A binder at this site had to cover a largely hydrophobic surface while also satisfying the polar backbone of the target's strands and accommodating a few charged side chains. The target was a putative restriction endonuclease domain-containing protein from Thermus, possibly just one domain of it, and the binder was a nanobody.

Target sequence: MFGVRSRSQGLEELREKAAWYLANGVRLVVLLDPYLHRVEVFRPGGVEGHQGPERVPLDPELPGFVLETRGLFLP

Starting nanobody: EVQVVESGGGLVQPGGSLRLSCAASGFDSSFRTLLTAWYRQAPGNQHERVAIILSDGSTNYPDSVKGRFTISRDNAKNTGYLQMNSLKSEDTAVYYCARLVLHRELIIILDYWGQGTQVTVSS

Backbone model:
């Protein structure tokens, strides 16, 4: 039980890392949650959540590109 | 710090060639590049994507540059390239590299719309 990092501890560390990237000039970070099949899109203006396999537009940071998340969750 | 730097721009005559580079730094082999894209912007215009290469090697180009521009990558050097041949005056623009990288469960966009590399094709 103990000695293995929990999913919630791992996700919080990832959210902290995403915030660190934004503070260091990165304009967009996508957090992938393979357990809940959810993505969180971090921008300087806030965090946006998407559920399940979903197409996520990356405008304006990468104009005209849509991230296909389905393949990112598969084994 | 994780970043990309464009280089290789310059002044050329019509019909000439240039090779742009997109070097990434601040990350190691635990980072995986999902895509590299090149955009350009001429004064008064919106950004135009001129090339994209995905992790599976597939590429896409708009008709305006198809057959003249070739995107490639060198994963060992962590660098992407845009080979531009048969350059025309309408290719004059600032060229920007964008890269999408995966590290663990984070996808990070690396882009640099602030500087880019100037390509000038003058007759």
């Amino acid at each position: 039980m103990f000695g293995v990092r929990s999913r919630s501890q791992g996700l919080e560390e990832l959210r902290e890392k995403a915030a660190w990237y934004l503070a260091n000039g990165v304009r967009l970070v996508v957090l992938l949650d393979p357990y809940l099949h959810r993505v969180e899109v971090f921008r300087p203006g806030g965090v946006e959540g998407h559920q399940g396999p979903e197409r996520v537009p990356l405008d304006p940071e990468l104009p005209g590109f849509v991230l296909e998340t389905r393949g990112l969750f598969l084994p | 710090e994780v970043q990309v730097v464009e280089s290789g721009g310059g002044l050329v005559q019509p019909g000439g060639s240039l090779r742009l580079s997109c070097a990434a730094s601040g990350f190691d082999s635990s980072f995986r590049t999902l895509l590299t894209a090149w955009y350009r912007q001429a004064p008064g215009n919106q950004h135009e994507r001129v090339a994209i290469i995905l992790s599976d090697g597939s590429t896409n180009y708009p008709d305006s540059v198809k057959g003249r521009f070739t995107i490639s990558r060198d994963n060992a050097k962590n660098t992407g390239y845009l080979q531009m041949n048969s350059l025309k005056s309408e290719d004059t623009a600032v060229y920007y590299c964008a890269r999408l990288v995966l590290h663990r469960e984070l996808i990070i966009i690396l882009d640099y719309w602030g500087q880019g590399t100037q390509v000038t094709v003058s007759s």

All structures and effects on binding described here were computed, and none was measured in an experiment. Residues are numbered sequentially along each chain, without an antibody numbering scheme.

At the start, the nanobody's CDR3 lay along a target strand, with binder E105, I107 and I109 making backbone hydrogen bonds to target L32, V30 and L28, respectively. Each variant carried one or two swaps in the template, meaning the best nanobody up to that point.

## Variant 1: L100->Y

L100, in CDR3, rested against target L58. Swapping it for tyrosine was predicted to diminish binding sharply. No reliable pose emerged, so the cause was uncertain, though a bulky ring with a polar tip may have fitted poorly among hydrophobic neighbours.

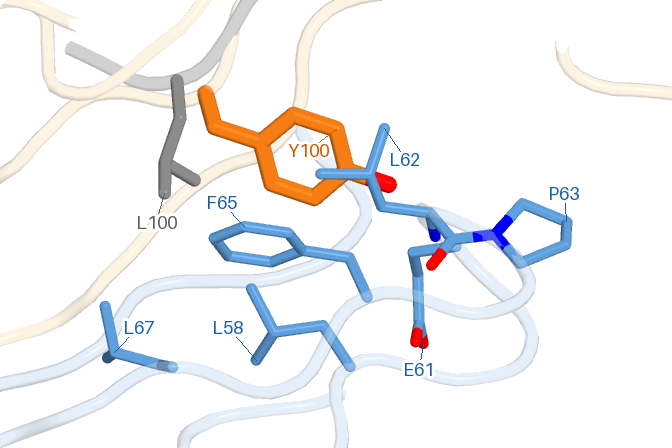
L100->Y is overlaid on the template's pose near target L58, L62 and F65, with the old side chain gray, the new one orange and target residues blue. In every panel, a dashed line is a polar contact in that particular model; the description keeps to bonds found in a majority of the models.

## Variant 2: I107->L

CDR3 residue I107, which bonded to the backbone of target V30 and touched L32 and L67, became leucine. The variant was less likely to bind, by the model. The pose moved, and L107 bonded to target L32 and lay against P34, while binder L35, L100 and E105 each lost a contact despite gains elsewhere. Isoleucine's beta-branching favors extended strands and may have steadied the original pairing.

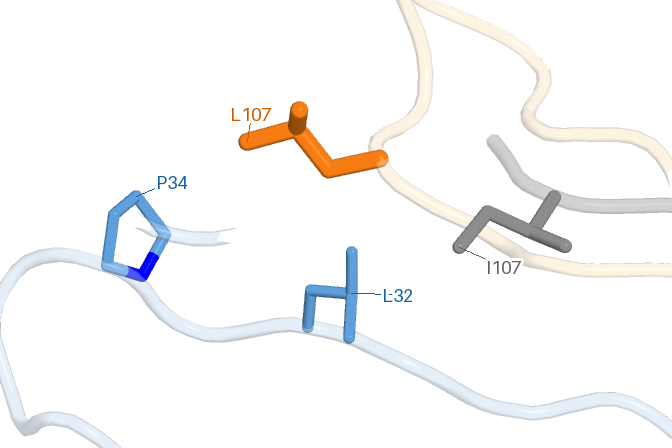
I107->L is shown beside target L32 and P34, with the old binder overlaid on the new pose.

## Variant 3: I107->L and I109->L

The same swap was paired with leucine at I109, which had bonded to target L28 and nestled among L28, E61 and L62. A large loss of binding was predicted. The nanobody could not be placed with confidence, perhaps because two strand-pairing residues had lost their beta-branching.

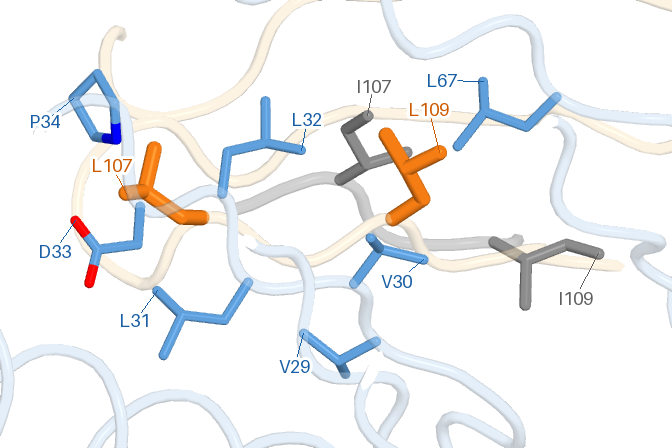
I107->L and I109->L are overlaid on the template's pose near target V30, L32 and L67.

## Variant 4: L35->W and L106->W

Tryptophan replaced both CDR1 L35, which touched target L62 and F65, and CDR3 L106, which sat among target L14, K17, Y21, V29 and L31. By the model, binding became far less likely. There was no dependable pose to inspect, but either large ring could have crowded its site.

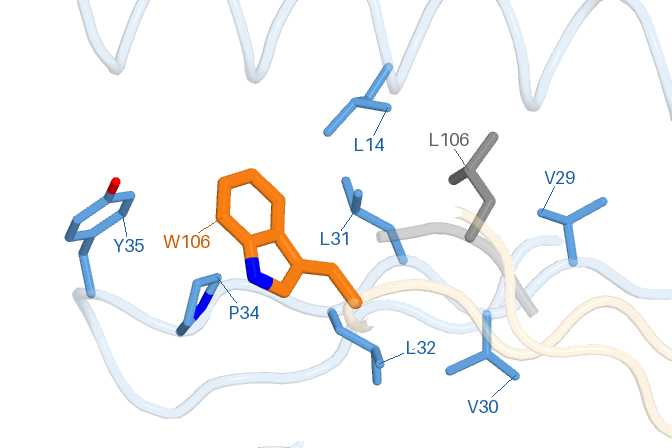
L106->W is overlaid on the template's pose near target L14, V29 and L31.

## Variant 5: L35->I and L100->Q

These swaps altered the binder leucines facing target L62 and F65 (position 35) and L58 (position 100). Together they were predicted to diminish binding greatly, and the pose was uncertain. Burying glutamine's amide against a leucine could have been costly, although the isoleucine may also have contributed.

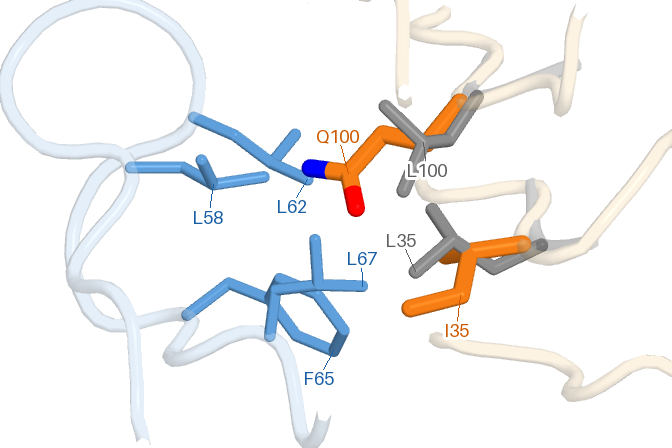
L35->I and L100->Q are overlaid on the template's pose near target L58, L62, F65 and L67.

## Variant 6: I107->H

Histidine took the place of binder I107 beside target L32 and L67. This left the nanobody much less likely to bind, by the model. No trustworthy pose resulted; a polar ring was presumably a poor substitute for an aliphatic side chain next to two leucines.

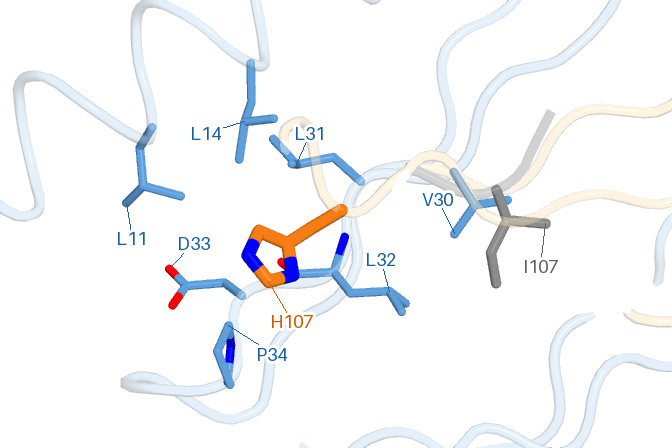
I107->H is overlaid on the template's pose near target V30, L32 and P34.

## Variant 7: L106->V and I108->M

In CDR3, L106 reached target L14, K17, Y21, V29 and L31, while I108 touched target Y21 and V26. Shortening the first to valine and changing the second to methionine was predicted to diminish binding. The new contacts were unresolved, leaving valine's shorter reach and methionine's flexibility as possible causes.

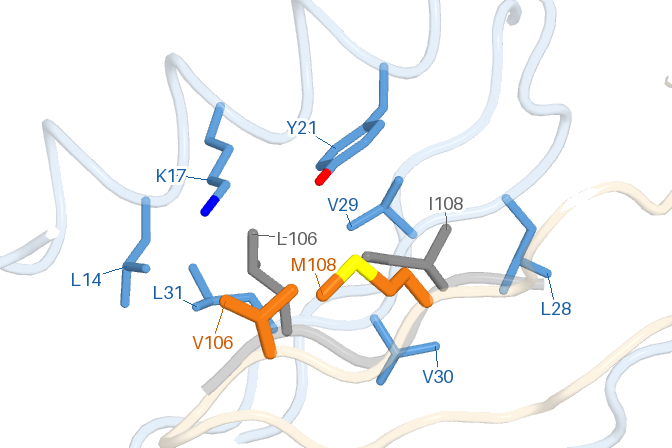
L106->V and I108->M are shown with target L14, K17, Y21 and V29.

## Variant 8: L100->F and L106->I

Binder L100, next to target L58, became phenylalanine, and binder L106, between the target's helix and strand, became isoleucine. The model rated this pair far less likely to bind and settled on no clear pose. Both swaps kept hydrophobic character, which suggested that shape mattered at one or both positions.

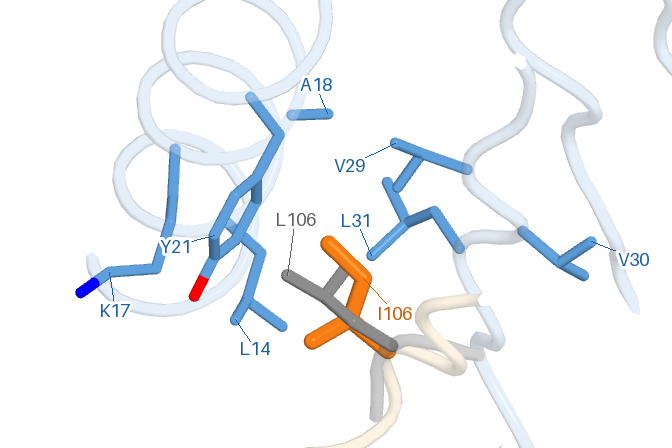
L106->I is shown among target L14, K17, Y21, V29 and L31.

## Variant 9: I107->Y and D111->E

Tyrosine replaced binder I107 against target L32 and L67, and glutamate replaced CDR3 D111, which formed a salt bridge with target R27. Predicted binding fell steeply. Without a credible pose, the bulk of the ring could not be separated from the longer reach of the acid as a cause.

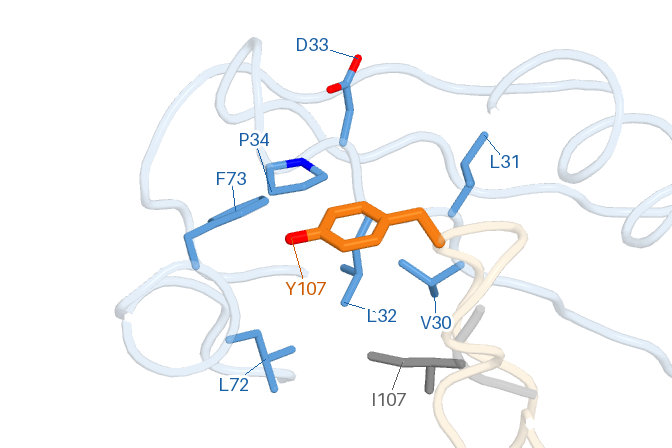
I107->Y is overlaid on the template's pose near target L32, P34, L72 and F73.

## Variant 10: D111->L

Leucine at binder position 111 removed the charge that had paired with target R27. The swap was predicted to boost binding greatly, and this variant became the template.

L111 lay against target R27, L28, E61 and L62 and made backbone hydrogen bonds with R27 and L28. The pose shifted, with binder I107 taking over the bond to target L32 from E105, as though CDR3 had slid along the strand by two residues. Binder L100 gained target F65 and I108 gained target L31, while I52 lost F65. Leucine probably suited the hydrophobic spot previously held by binder I109 well enough to outweigh the lost salt bridge.

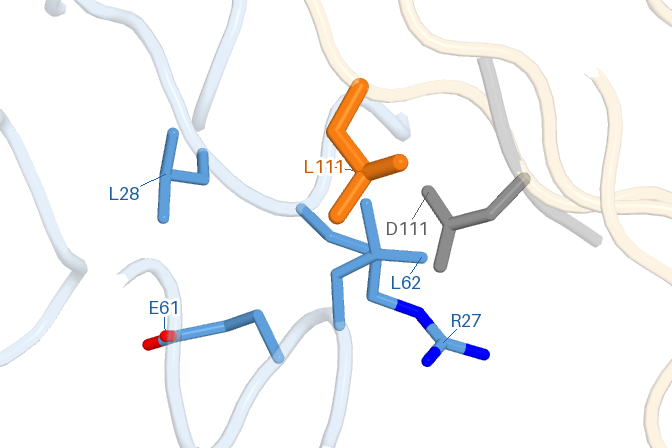
D111->L is shown with target R27, L28, E61 and L62, with the old binder overlaid on the new pose.

## Variant 11: L35->Y

On the new template, binder L35 still touched target L62 and F65. With tyrosine there, the nanobody was less likely to bind, by the model. Y35 kept F65 but lost L62, suggesting that the ring could not settle where leucine had.

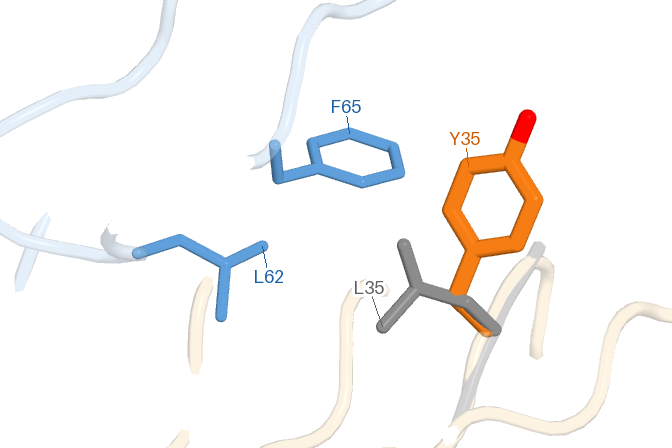
L35->Y is shown beside target L62 and F65.

## Variant 12: L35->W

Tryptophan alone replaced the same leucine facing target L62 and F65. It was predicted to diminish binding severely. W35 kept both contacts, but binder Y39 and I107 lost their hydrogen bonds to target P63 and L32, and binder L100 left target L58. The large ring seemed to fit only at the expense of other parts of the interface.

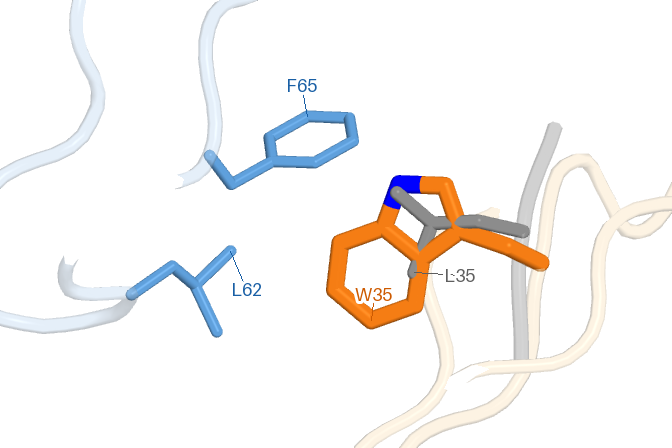
L35->W is shown beside target L62 and F65.

## Variant 13: L35->F and I107->V

Phenylalanine went in opposite target L62 and F65, and valine replaced binder I107, which now bonded to and leaned on target L32. The model judged binding less likely. F35 retained both partners, but V107 only grazed L32, and binder L100 lost target L58. Extra bulk at 35, shorter reach at 107 or both could have been responsible.

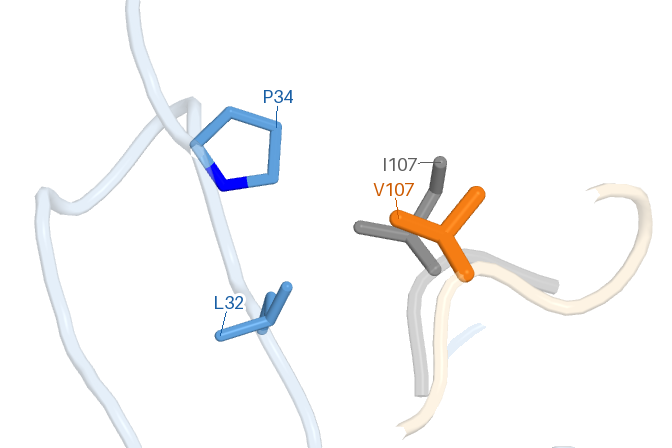
I107->V is shown beside target L32 and P34.

## Variant 14: L35->A and I107->L

Binder L35, against target L62 and F65, was trimmed to alanine, while I107, on target L32, became leucine. This variant was more likely to bind, by the model, and both swaps were carried forward.

A35 touched only F65, and L107 kept the backbone bond to L32 while resting on target P34. Framework R49 gained a hydrogen bond to the backbone of target G64, and CDR2 I52 regained F65. Alanine may have let the target loop approach more closely. Leucine at 107, unfavorable in variant 2, may have suited the shifted strand, but neither swap was tested alone on this template.

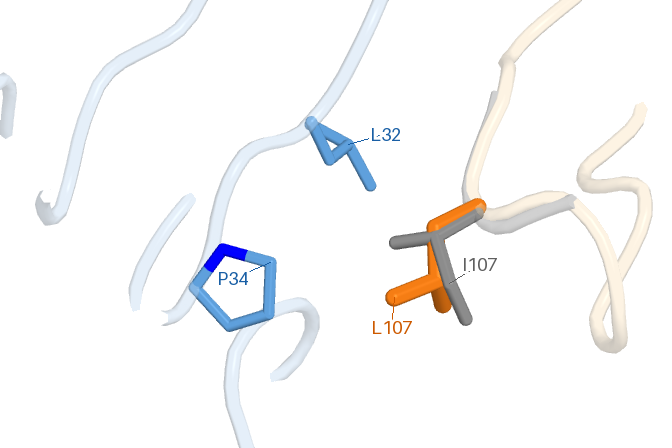
I107->L is shown beside target L32 and P34.

## Variant 15: I52->L and I108->W

Binder I52, on target F65, became leucine, and binder I108, on target Y21 and L31, became tryptophan. The pair was predicted to diminish binding heavily. L52 kept F65, while W108 spread over target L14, K17, A18, Y21, V29 and L31, and binder L106 lost L14 and K17. The ring may have gained its contacts by displacing a neighbour, though a cost from L52 could not be excluded.

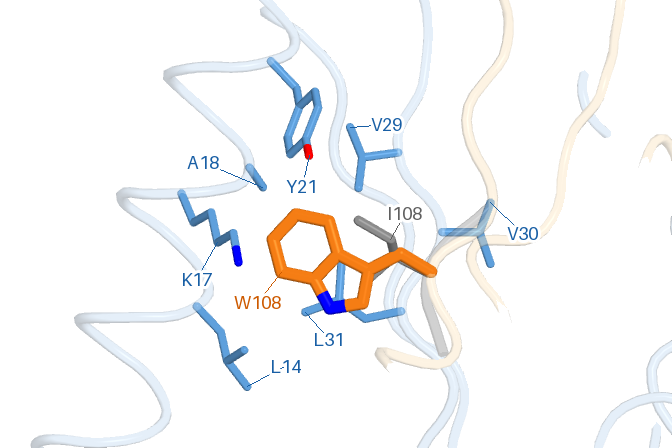
I108->W is shown among target L14, K17, A18, Y21, V29 and L31.

## Variant 16: H103->D and I108->L

CDR3 H103, which only brushed target Y21, became aspartate, and I108, against target Y21 and L31, became leucine. A boost in binding was predicted, so both swaps joined the template. D103 had no lasting contact with the target, whereas L108 kept Y21 and L31 and added K17 and V29. Better filling of the space between helix and strand was the likelier explanation, but the added charge could have helped indirectly.

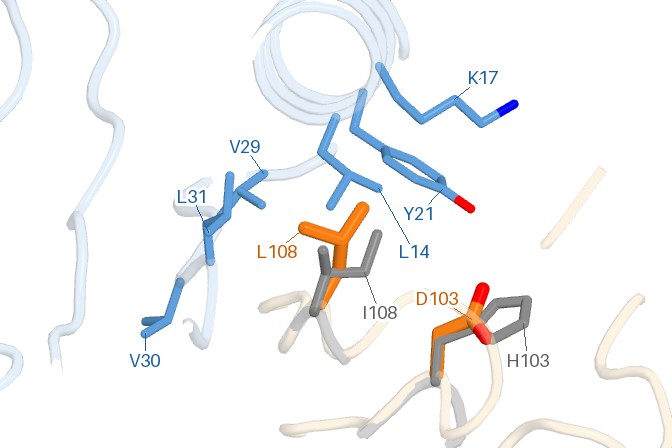
I108->L and H103->D are shown with target K17, Y21, V29 and L31.

## Variant 17: L100->F

Binder L100 by now touched target L58 and F65. Phenylalanine in its place made binding far less likely, by the model. F100 added target L62, and binder R49 and L54 gained contacts. However, binder L34 lost target L72, A35 lost F65, and Y39 lost its hydrogen bond to target P63. The ring probably disturbed the surrounding fit, consistent with the earlier result for tyrosine.

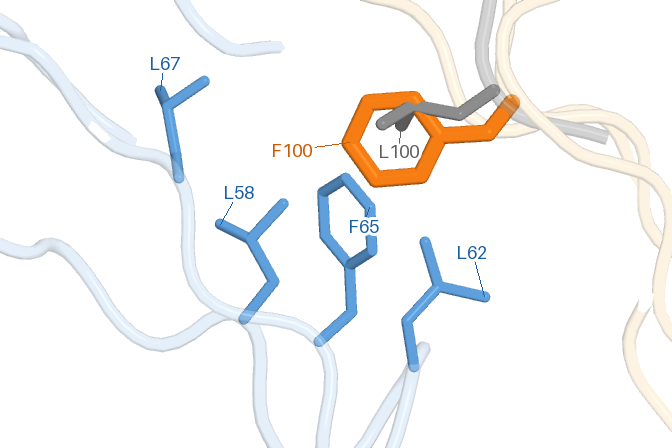
L100->F is shown among target L58, L62, F65 and L67.

## Variant 18: L34->I and Y112->N

CDR1 L34, on target L72, became isoleucine, and CDR3 Y112, on target V26, became asparagine. The swaps were predicted to diminish binding. I34 made no consistent contact, while N112 bonded to the backbone of target G25 and touched R27. The pose moved: the bond to target L32 passed from binder L107 to L106, L107 left target P34, and binder L108 left target Y21. The new polar contacts apparently did not repay the lost hydrophobic packing.

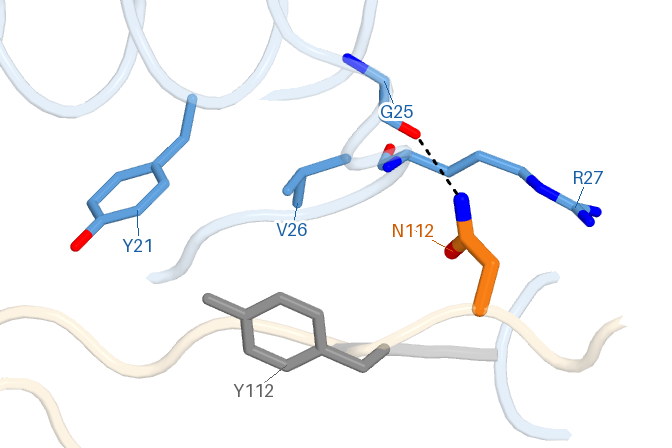
Y112->N is shown with target Y21, G25, V26 and R27.

## The resulting design

Variant 16 was the best overall, carrying L35->A, H103->D, I107->L, I108->L and D111->L. By the model, it was far more likely to bind than the starting nanobody, and its interface was predicted with confidence.

Final nanobody: EVQVVESGGGLVQPGGSLRLSCAASGFDSSFRTLATAWYRQAPGNQHERVAIILSDGSTNYPDSVKGRFTISRDNAKNTGYLQMNSLKSEDTAVYYCARLVLDRELLLILLYWGQGTQVTVSS

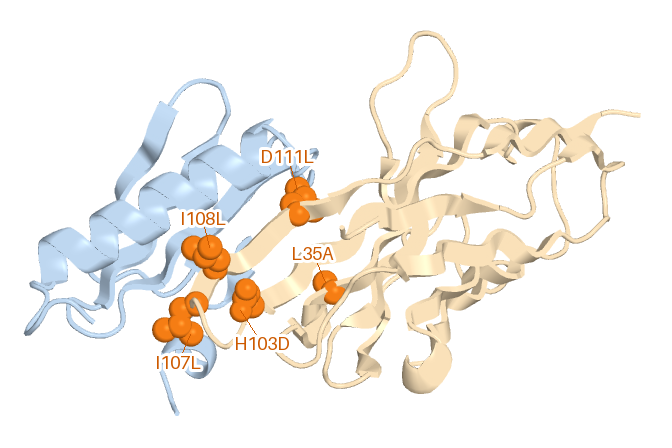
The final complex is shown with the target pale blue, the binder pale orange and the side chains changed from the start as orange spheres.

## What the target wanted from a binder

The predictions favored a hydrophobic CDR3 paired along the target strand, with binder L107, I109 and L111 bonding to the backbone of target L32, V30 and R27/L28, respectively. Leucine in place of aspartate at 111 was the only gain traced to a single swap. On the other face of CDR3, leucine at 108 fitted against target K17, Y21, V29 and L31, although its support came from a paired swap.

Around target L58 and the loop from E61 to F65, the favored binder had leucine at 100 and alanine at 35, the latter tested only together with L107. Binder I52 touched F65, and framework Y39, R49 and W113 hydrogen-bonded to the loop's backbone. Binder L34 and Y112 covered target L72 and V26, and keeping them was favored over the one pair of replacements tried.

The predictions argued against aromatic side chains at binder positions 35, 100, 106, 107 and 108: every variant that introduced one lost ground, though the evidence at 106 and 108 came only from paired swaps. They favored aliphatic side chains that filled their own sites while leaving neighbouring contacts and backbone hydrogen bonds intact.